# Shaping an antibody Fv against a SpoVG family protein

Our target is a septation protein of the SpoVG family, from the Nitrospinae/Tectomicrobia group.

Here is its sequence: MSSLQITDVKVYPFDTTGAGGKIKAFAEVVFNDALLIKGLKVVQGTGGGLFVSFPTQRSREGHFHELVVPLDNSIREMIRKKVIEEYKKLE

And here is our starting Fv, with its heavy chain (HC) and light chain (LC) each numbered sequentially: VH: EVQLVQSGPEVKKPGASIKVSCRASGYTTNNYNETWVRQAPGQGLEWMGWIFPHFEYTNSAQKFQGRVTMTTDTSTSTAYMEVRSLRSDDTAVYYCARFVRDKKKGKSSDYWGQGTLVTVSS VL: DIVMTQSPLSLPVTLGQPASISCRSSRGLLDSSGNTRVNWFQQRPGQSPRRLIHNGNIQDSGVPDRFSGSGSRTDFTLKISRVEAEDVGVYYCMQTLDDTLTFGQGTKVEIK

Backbone model:
């Protein structure tokens, strides 16, 4: 019955003007003061909105596989909202 | 101030590989990327790729995917760019660059190495 | 890849006069934060490139005020308000909207 709660978010915005432009920042979240998720990215989508990309690993065939997969859409949305809120404060 | 010093010029034969080094000195920050750009003789600038060392994230131009590897060694503050299976049309000056922004100081700066001429000839 | 097309490719200029270099992109370069994802670089003869302008119109540190950037959507301009002898070189636009970056062909600026 224990619910996951984000207890800390860190966002690292950086100058991407000399590198790919769709990634706006990297981020980390802490759940329940106990689990740190690294490698989150703030990404500008094709339609112009901001999204959060989860950490991935490239397979030998060149496909990307997520390493962190929220099984509950509410958890995925909580992460997205919190990360984007923190990113916008640093804009 | 950041200074980028690249390895010296090289002559290579087709099919060989080249690894260009780019050593940084002076002020450093985690908020940067290492960018690689080349320029064939008499030609314009061509972006090759970038690496974000702190986040171990890279991307490269499609034409170089599969034969370019970009790495860093943080203990020596040195970035490396390797091109494998060299062809004569890889003859160029290869530049490393770093783009840095310090929001607290309101600065946005770029730093470039001096360039490394790589000549590929039989 | 996003194509960046510069004009003119060769620009003879007169000292003390204004100069303009145009760059057109194959798609719009405005991002969701309102930044126009275009950079401008200068390469003096025999030297490494130097960035002059980022995000369409923002000068980099230490860049003389005579350099300015403008434009919207797909049409961008680098202006030199009063050309000096040290401004000889090749100027490049570059898009930073996509994950793969592309330069324009370059505009060679020469004193008449």
């Amino acid at each position: 019955m224990s619910s996951l709660q984000i207890t800390d978010v860190k966002v690292y915005p950086f100058d991407t003007t000399g590198a790919g432009g769709k990634i706006k920042a990297f981020a980390e979240v802490v759940f329940n003061d106990a689990l740190l998720i690294k490698g989150l990215k703030v990404v500008q989508g094709t339609g112009g909105g901001l999204f959060v990309s989860f950490p991935t690993q490239r397979s030998r065939e060149g496909h990307f596989h997520e390493l962190v997969v929220p099984l509950d859409n509410s958890i995925r949305e909580m992460i997205r909202k919190k990360v984007i809120e923190e990113y916008k404060k640093l804009e | 101030e950041v200074q980028l010093v690249q390895s010296g010029p090289e002559v290579k034969k087709p099919g060989a590989s080249i690894k260009v080094s780019c050593r940084a000195s002076g002020y450093t920050t985690n908020n940067y990327n290492e960018t690689w750009v080349r320029q064939a003789p008499g030609q314009g600038l061509e972006w090759m790729g970038w690496i974000f060392p702190h986040f171990e994230y890279t991307n490269s131009a499609q034409k170089f995917q599969g034969r370019v590897t970009m790495t860093t060694d943080t203990s020596t503050s040195t970035a490396y760019m390797e091109v494998r299976s060299l062809r004569s049309d890889d003859t160029a000056v290869y530049y490393c660059a770093r783009f840095v922004r310090d929001k607290k100081k309101g600065k946005s700066s770029d730093y470039w190495g001096q360039g490394t001429l790589v000549t590929v000839s039989s | 890849d996003i194509v960046m097309t510069q004009s003119p490719l060769s620009l003879p200029v007169t000292l003390g006069q204004p100069a303009s270099i145009s760059c057109r992109s194959s798609r719009g370069l405005l991002d969701s934060s309102g930044n126009t994802r275009v950079n401008w670089f200068q390469q003096r003869p025999g030297q490494s490139p130097r960035r002059l302008i980022h995000n369409g119109n923002i000068q980099d540190s230490g860049v003389p005020d005579r350099f300015s950037g403008s434009g919207s959507r797909t049409d961008f301009t680098l202006k030199i308000s009063r050309v000096e002898a040290e401004d000889v070189g090749v100027y490049y636009c570059m898009q930073t909207l996509d994950d793969t970056l592309t330069f324009g062909q370059g505009t060679k600026v020469e004193i008449k």

Every structure and binding outcome we discuss is predicted by computer, not measured.

## Step 1: HC N33Y + H54R + F99Y

We begin with three mutations. HC N33 rests against target A19, HC F99 against target G18, and HC H54 has no steady partner.

Within the binder, this change increases predicted affinity, giving us a new baseline. HC Y33 now covers target F14, D15, G18 and A19, and hydrogen bonds to the backbone of the last two. HC R54 reaches target Y12, while HC Y99 stays on G18. Tyrosine's ring and hydroxyl plausibly suit this stretch of exposed backbone, but we cannot yet divide the credit.

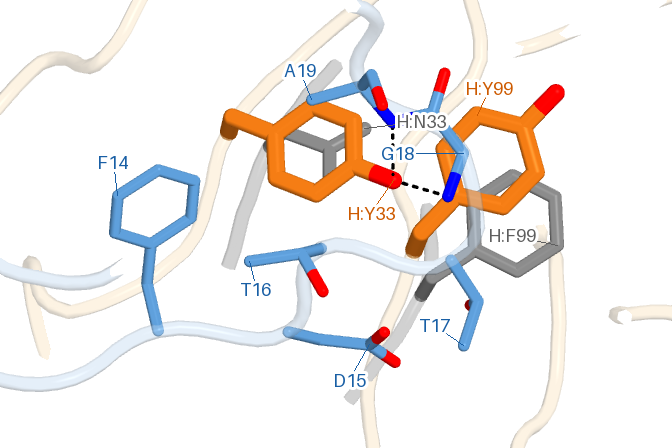
HC N33Y + F99Y beside target F14 through A19, with old side chains in gray, new ones in orange and target residues in blue. In every panel, a dashed line is a polar contact in that particular model; the text goes by what most predictions agree on, which may be fewer bonds.

## Step 2: HC F55D + T58Q

In CDR-H2, HC F55 lies against target Y12, F26 and E28, while HC T58 makes no lasting contact.

The binder bearing both mutations is predicted to perform like the baseline, so we leave them behind. HC D55 keeps target F26 and forms a salt bridge with K41, and HC R54 pairs with target E28. These charge pairs may offset the lost ring and the contacts shed by HC Y33 and LC S32.

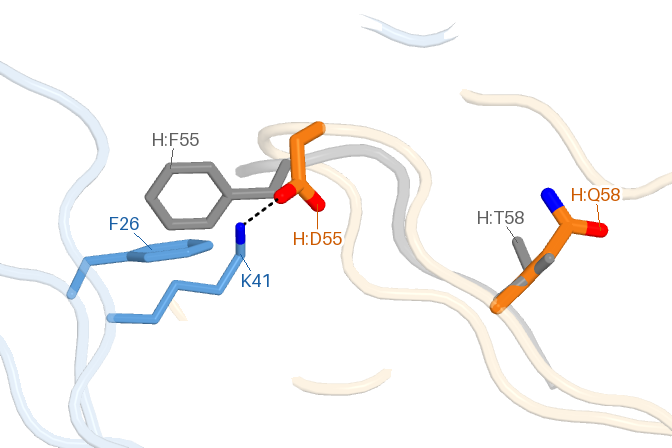
HC F55D + T58Q near target F26 and K41, with the old binder overlaid on the new pose.

## Step 3: LC N39E

Over in CDR-L1, LC N39 hydrogen bonds to the backbone of target T17.

As a result of LC N39E, predicted affinity decreases, and we keep asparagine. The variant cannot be placed reliably on the target. Glutamate is longer, charged and unable to donate a hydrogen bond, so it may be a poor partner for that backbone.

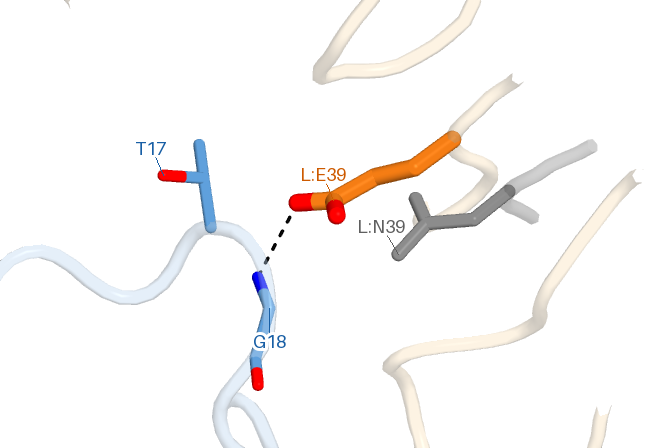
LC N39E near target T17 and G18.

## Step 4: HC F52Y

HC F52, in CDR-H2, sits against two target rings, F14 and F26.

It seems from the prediction that this variant binds about as strongly as the baseline, which stands. Tyrosine touches the same pair, suggesting that the ring does the work and the hydroxyl adds little.

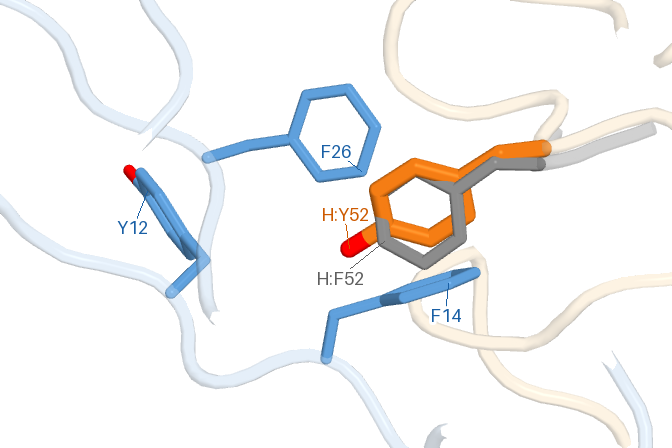
HC F52Y with target Y12, F14 and F26.

## Step 5: HC F55L + Y57W + R101Y

Recall that HC F55 meets target Y12, F26 and E28. Nearby, HC Y57 contacts target I23, F26 and K41, while HC R101 in CDR-H3 grazes target D15.

This triple change decreases the binder's computed affinity, and we drop it. HC L55 retains only target F26, HC W57 only K41, and HC Y101 still just brushes D15. Thinner packing around target F26 is a likely cause, though no single mutation is isolated.

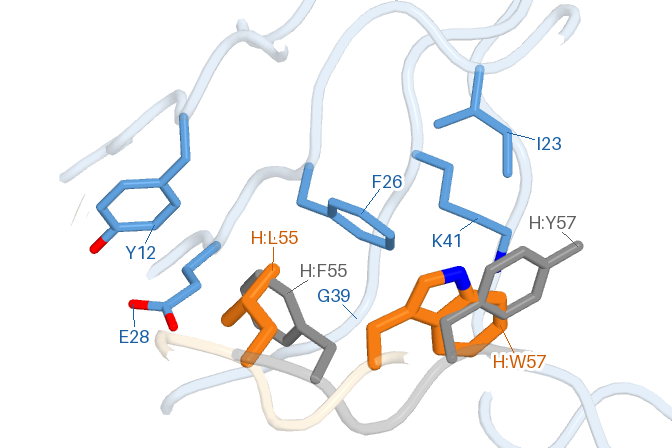
HC F55L + Y57W among target Y12, I23, F26, E28 and K41.

## Step 6: LC S33T + R37A + D99G

In CDR-L1, LC S33 hydrogen bonds to target Q44, and LC R37 to the backbone of target T16. LC D99, in CDR-L3, skims target G21 and K22.

The binder bearing these mutations underperforms the baseline in the prediction, so none is kept. No dependable pose emerges. Alanine cannot replace arginine's side-chain hydrogen bond, which makes it one suspect among the three.

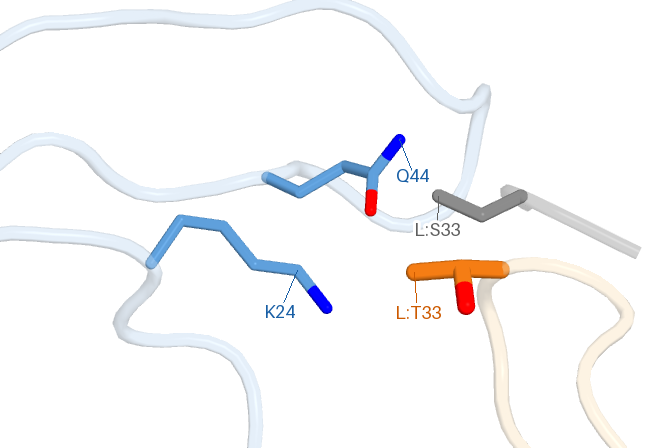
LC S33T beside target K24 and Q44.

## Step 7: HC Y57W + LC R37I

Now both chains change. HC Y57 leans on target I23, F26 and K41, and LC R37 holds the backbone of target T16.

As a result of this pair, predicted affinity falls sharply, and the baseline stays. We have no trustworthy pose to inspect. Tryptophan's bulk and the loss of arginine have each appeared in an earlier setback, and either or both could be responsible.

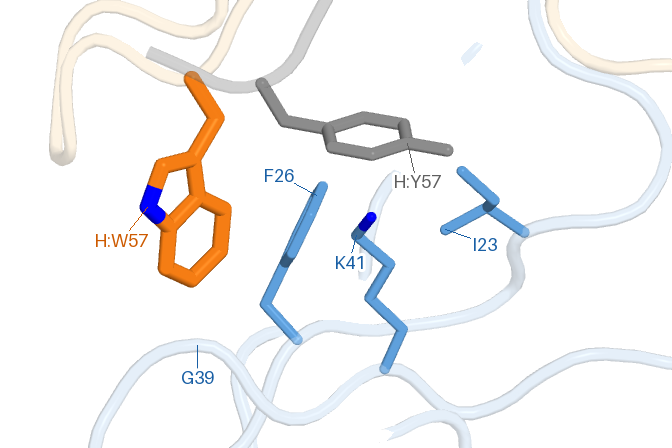
HC Y57W with target I23, F26, G39 and K41.

## Step 8: LC S33D

Here LC S33, which hydrogen bonds to target Q44, takes on a negative charge.

The variant appears to bind about as strongly as the baseline when modelled, so serine stays. Aspartate trades the bond to target Q44 for a salt bridge with K24, perhaps an even exchange.

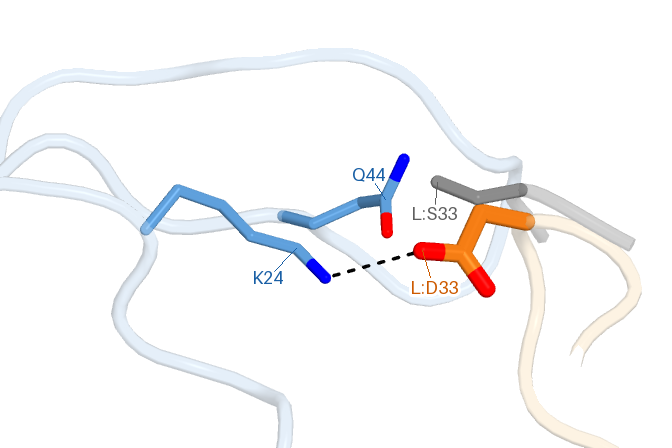
LC S33D near target K24 and Q44.

## Step 9: LC S32A + L97F

Next door, LC S32 hydrogen bonds to target Q44 and the backbone of G45. LC L97, in CDR-L3, lightly touches target G21 and K22.

Within the binder, this change increases expected affinity, and both mutations join the baseline. LC A32 rests against target Q44, while LC F97 remains at the fringe. Hydrogen bonds are lost, so the contacts do not readily explain the gain.

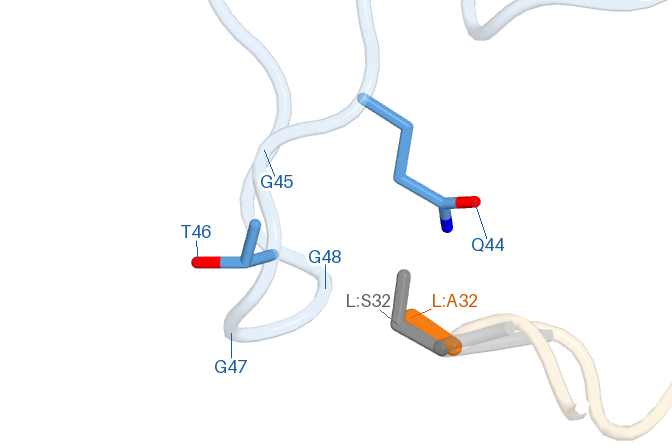
LC S32A alongside target Q44 through G48.

## Step 10: HC Y57I

We return to HC Y57, whose ring meets target I23, F26 and K41.

The binder bearing HC Y57I is predicted to outperform the baseline, and replaces it. Isoleucine itself touches only target F26, but consider what happens around it: HC N31 gains target Y12, HC W50 gains F26, and HC F55 gains A27. A smaller, branched side chain may let the surrounding loops settle closer.

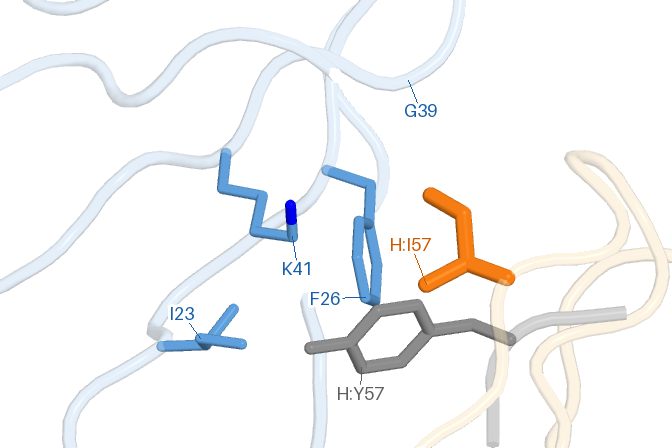
HC Y57I among target I23, F26, G39 and K41.

## Step 11: HC F55L + HC I57L + LC L101F

HC F55 now spans target Y12, F26, A27, E28, K38 and G39. HC I57 sits on target F26, and LC L101, in CDR-L3, on target A19.

As a result of these mutations, computed affinity drops steeply, and we discard them. The pose is uncertain. All three positions remain hydrophobic, so the trouble probably lies in shape, though we cannot say where.

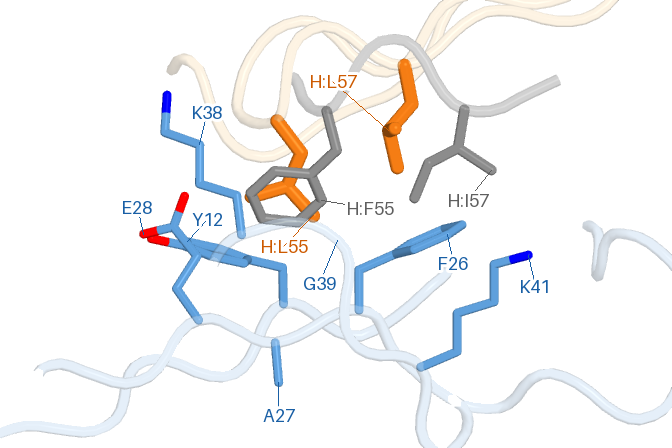
HC F55L + I57L with target Y12, F26, A27, E28, K38, G39 and K41.

## Step 12: LC S33D

This mutation comes up again on our current baseline, where LC S33 still hydrogen bonds to target Q44.

This time the prediction suggests stronger binding than the baseline, and we carry it forward. LC D33 forms the salt bridge with target K24 while also bonding to Q44, and HC I57 picks up target K41. The intervening mutations may position aspartate to serve both partners. A mutation's value can depend on its background.

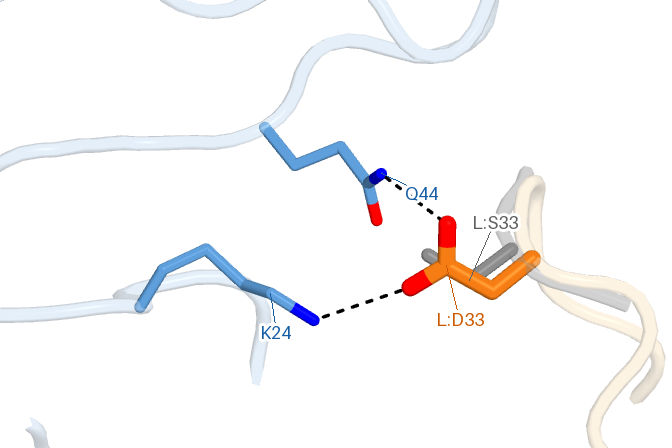
LC S33D with target K24 and Q44.

## Step 13: LC T96V

LC T96, in CDR-L3, shares a backbone-to-backbone hydrogen bond with target G21.

The change decreases the binder's predicted affinity, so threonine stays. The backbone bond survives and LC R37 gains packing against target T16, but LC R51 loses its hydrogen bond to target T17. Threonine's hydroxyl may help organize this polar neighborhood, at least in this background.

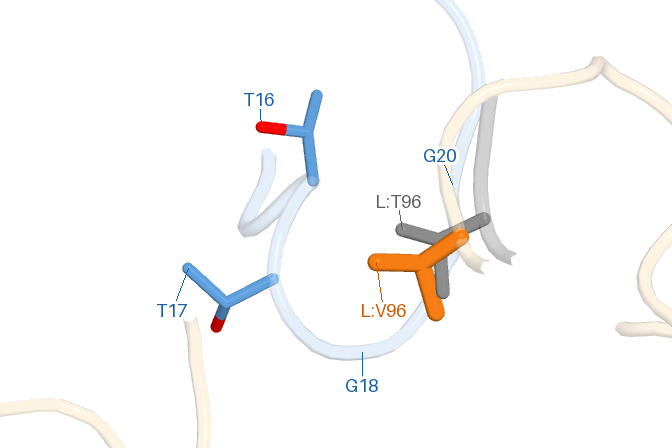
LC T96V near target T16, T17, G18 and G20.

## Step 14: HC F52Y + HC K107R + LC F97Y

HC F52 contacts target F14 and F26, HC K107 in CDR-H3 has no stable partner, and LC F97 grazes target G21.

The binder bearing this trio is expected to underperform the baseline, and we set it aside. The mutated positions keep much the same contacts, yet HC R101 loses a salt bridge with target D15. That suggests an indirect effect whose source we cannot identify.

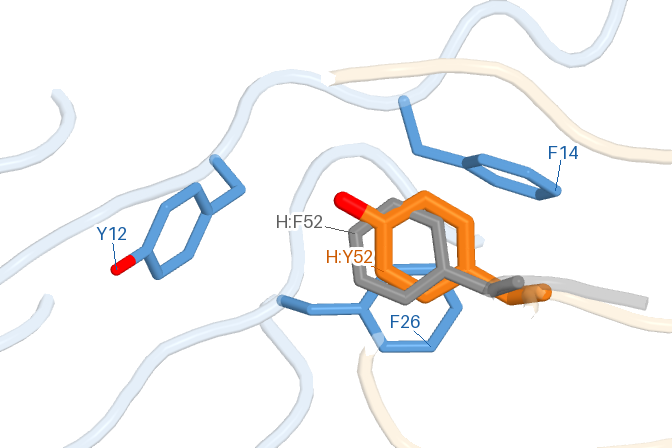
HC F52Y beside target Y12, F14 and F26.

## Step 15: HC Y33F

This mutation removes just a hydroxyl. HC Y33, in CDR-H1, presses against target F14, G18 and A19, and hydrogen bonds to the backbone of D15 and A19.

As a result of HC Y33F, predicted affinity decreases greatly, and we keep tyrosine. The ring contacts persist, but the hydrogen bonds vanish. So do the links from HC N31 to target P13, HC R101 to D15, and LC R37 to the T16 side chain. The hydroxyl appears to anchor a wider polar network.

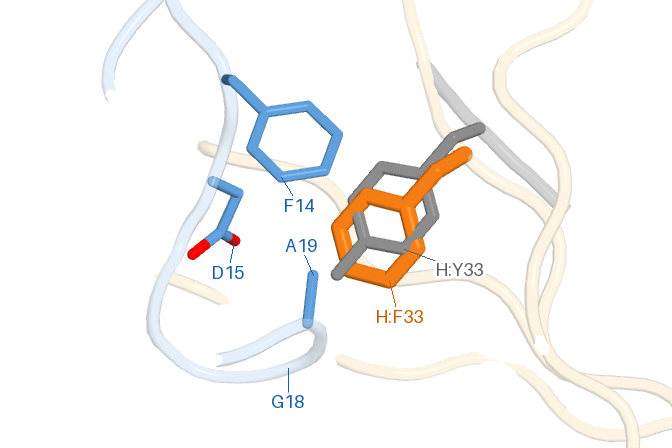
HC Y33F with target F14, D15, G18 and A19.

## Step 16: HC F52Y + LC T96V

Two familiar mutations come together. HC F52 lies against target F14 and F26, and LC T96 bonds through its backbone to target G21.

It seems that this variant, as modelled, binds about as strongly as the baseline, which we retain. Both positions keep their contacts. Those contacts do not explain why valine's earlier cost disappears, so the preference for threonine looks conditional.

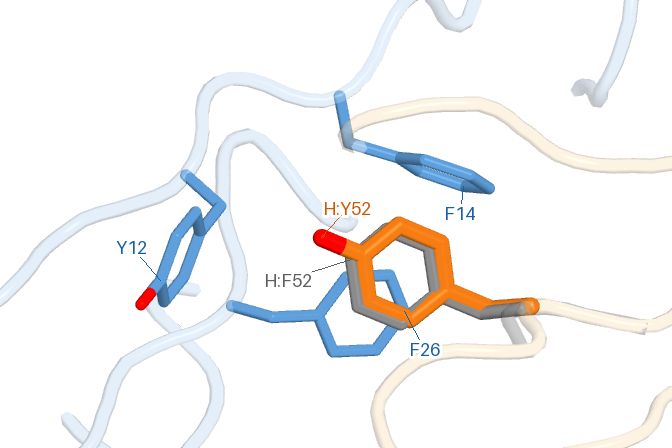
HC F52Y near target Y12, F14 and F26.

## What this target wants

Our best design comes from step 12 and is predicted to bind far better than the start. It carries HC N33Y + H54R + Y57I + F99Y and LC S32A + S33D + L97F.

Here is its sequence: VH: EVQLVQSGPEVKKPGASIKVSCRASGYTTNNYYETWVRQAPGQGLEWMGWIFPRFEITNSAQKFQGRVTMTTDTSTSTAYMEVRSLRSDDTAVYYCARYVRDKKKGKSSDYWGQGTLVTVSS VL: DIVMTQSPLSLPVTLGQPASISCRSSRGLLDADGNTRVNWFQQRPGQSPRRLIHNGNIQDSGVPDRFSGSGSRTDFTLKISRVEAEDVGVYYCMQTFDDTLTFGQGTKVEIK

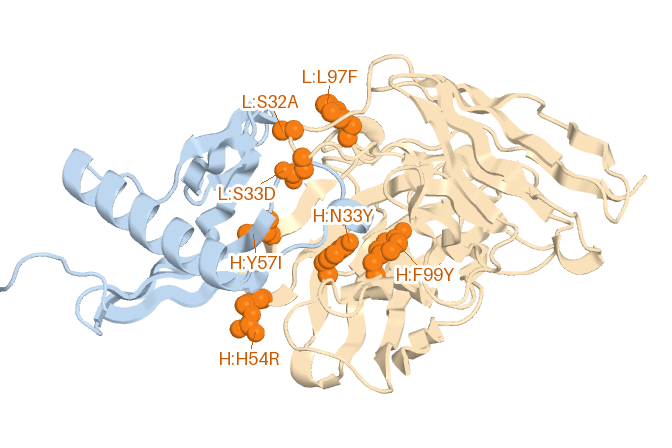
The final complex, with the target in pale blue, the binder in pale orange and side chains that differ from the start as orange spheres.

So what do the predictions favor? First, hydrogen bonds to the target backbone from P13 to G21. Tyrosine at HC 33 is the clearest case. LC R37, N39 and R51 add polar side chains, while LC T96 and D98 contribute their own backbones.

Second, they favor well-fitted hydrophobic packing around target Y12, F14 and F26: rings at HC 50, 52 and 55, with a compact isoleucine at HC 57. Aspartate at HC 55 is tolerated in one combination, possibly thanks to new salt bridges.

Third, they favor aspartate at LC 33, where it can reach both target K24 and Q44.

They disfavor removing the HC Y33 hydroxyl or putting glutamate at LC 39, and valine at LC 96 offers no benefit. More tentatively, because these appear only in combinations, they argue against leucine at HC 55, tryptophan at HC 57 and nonpolar replacements for LC R37.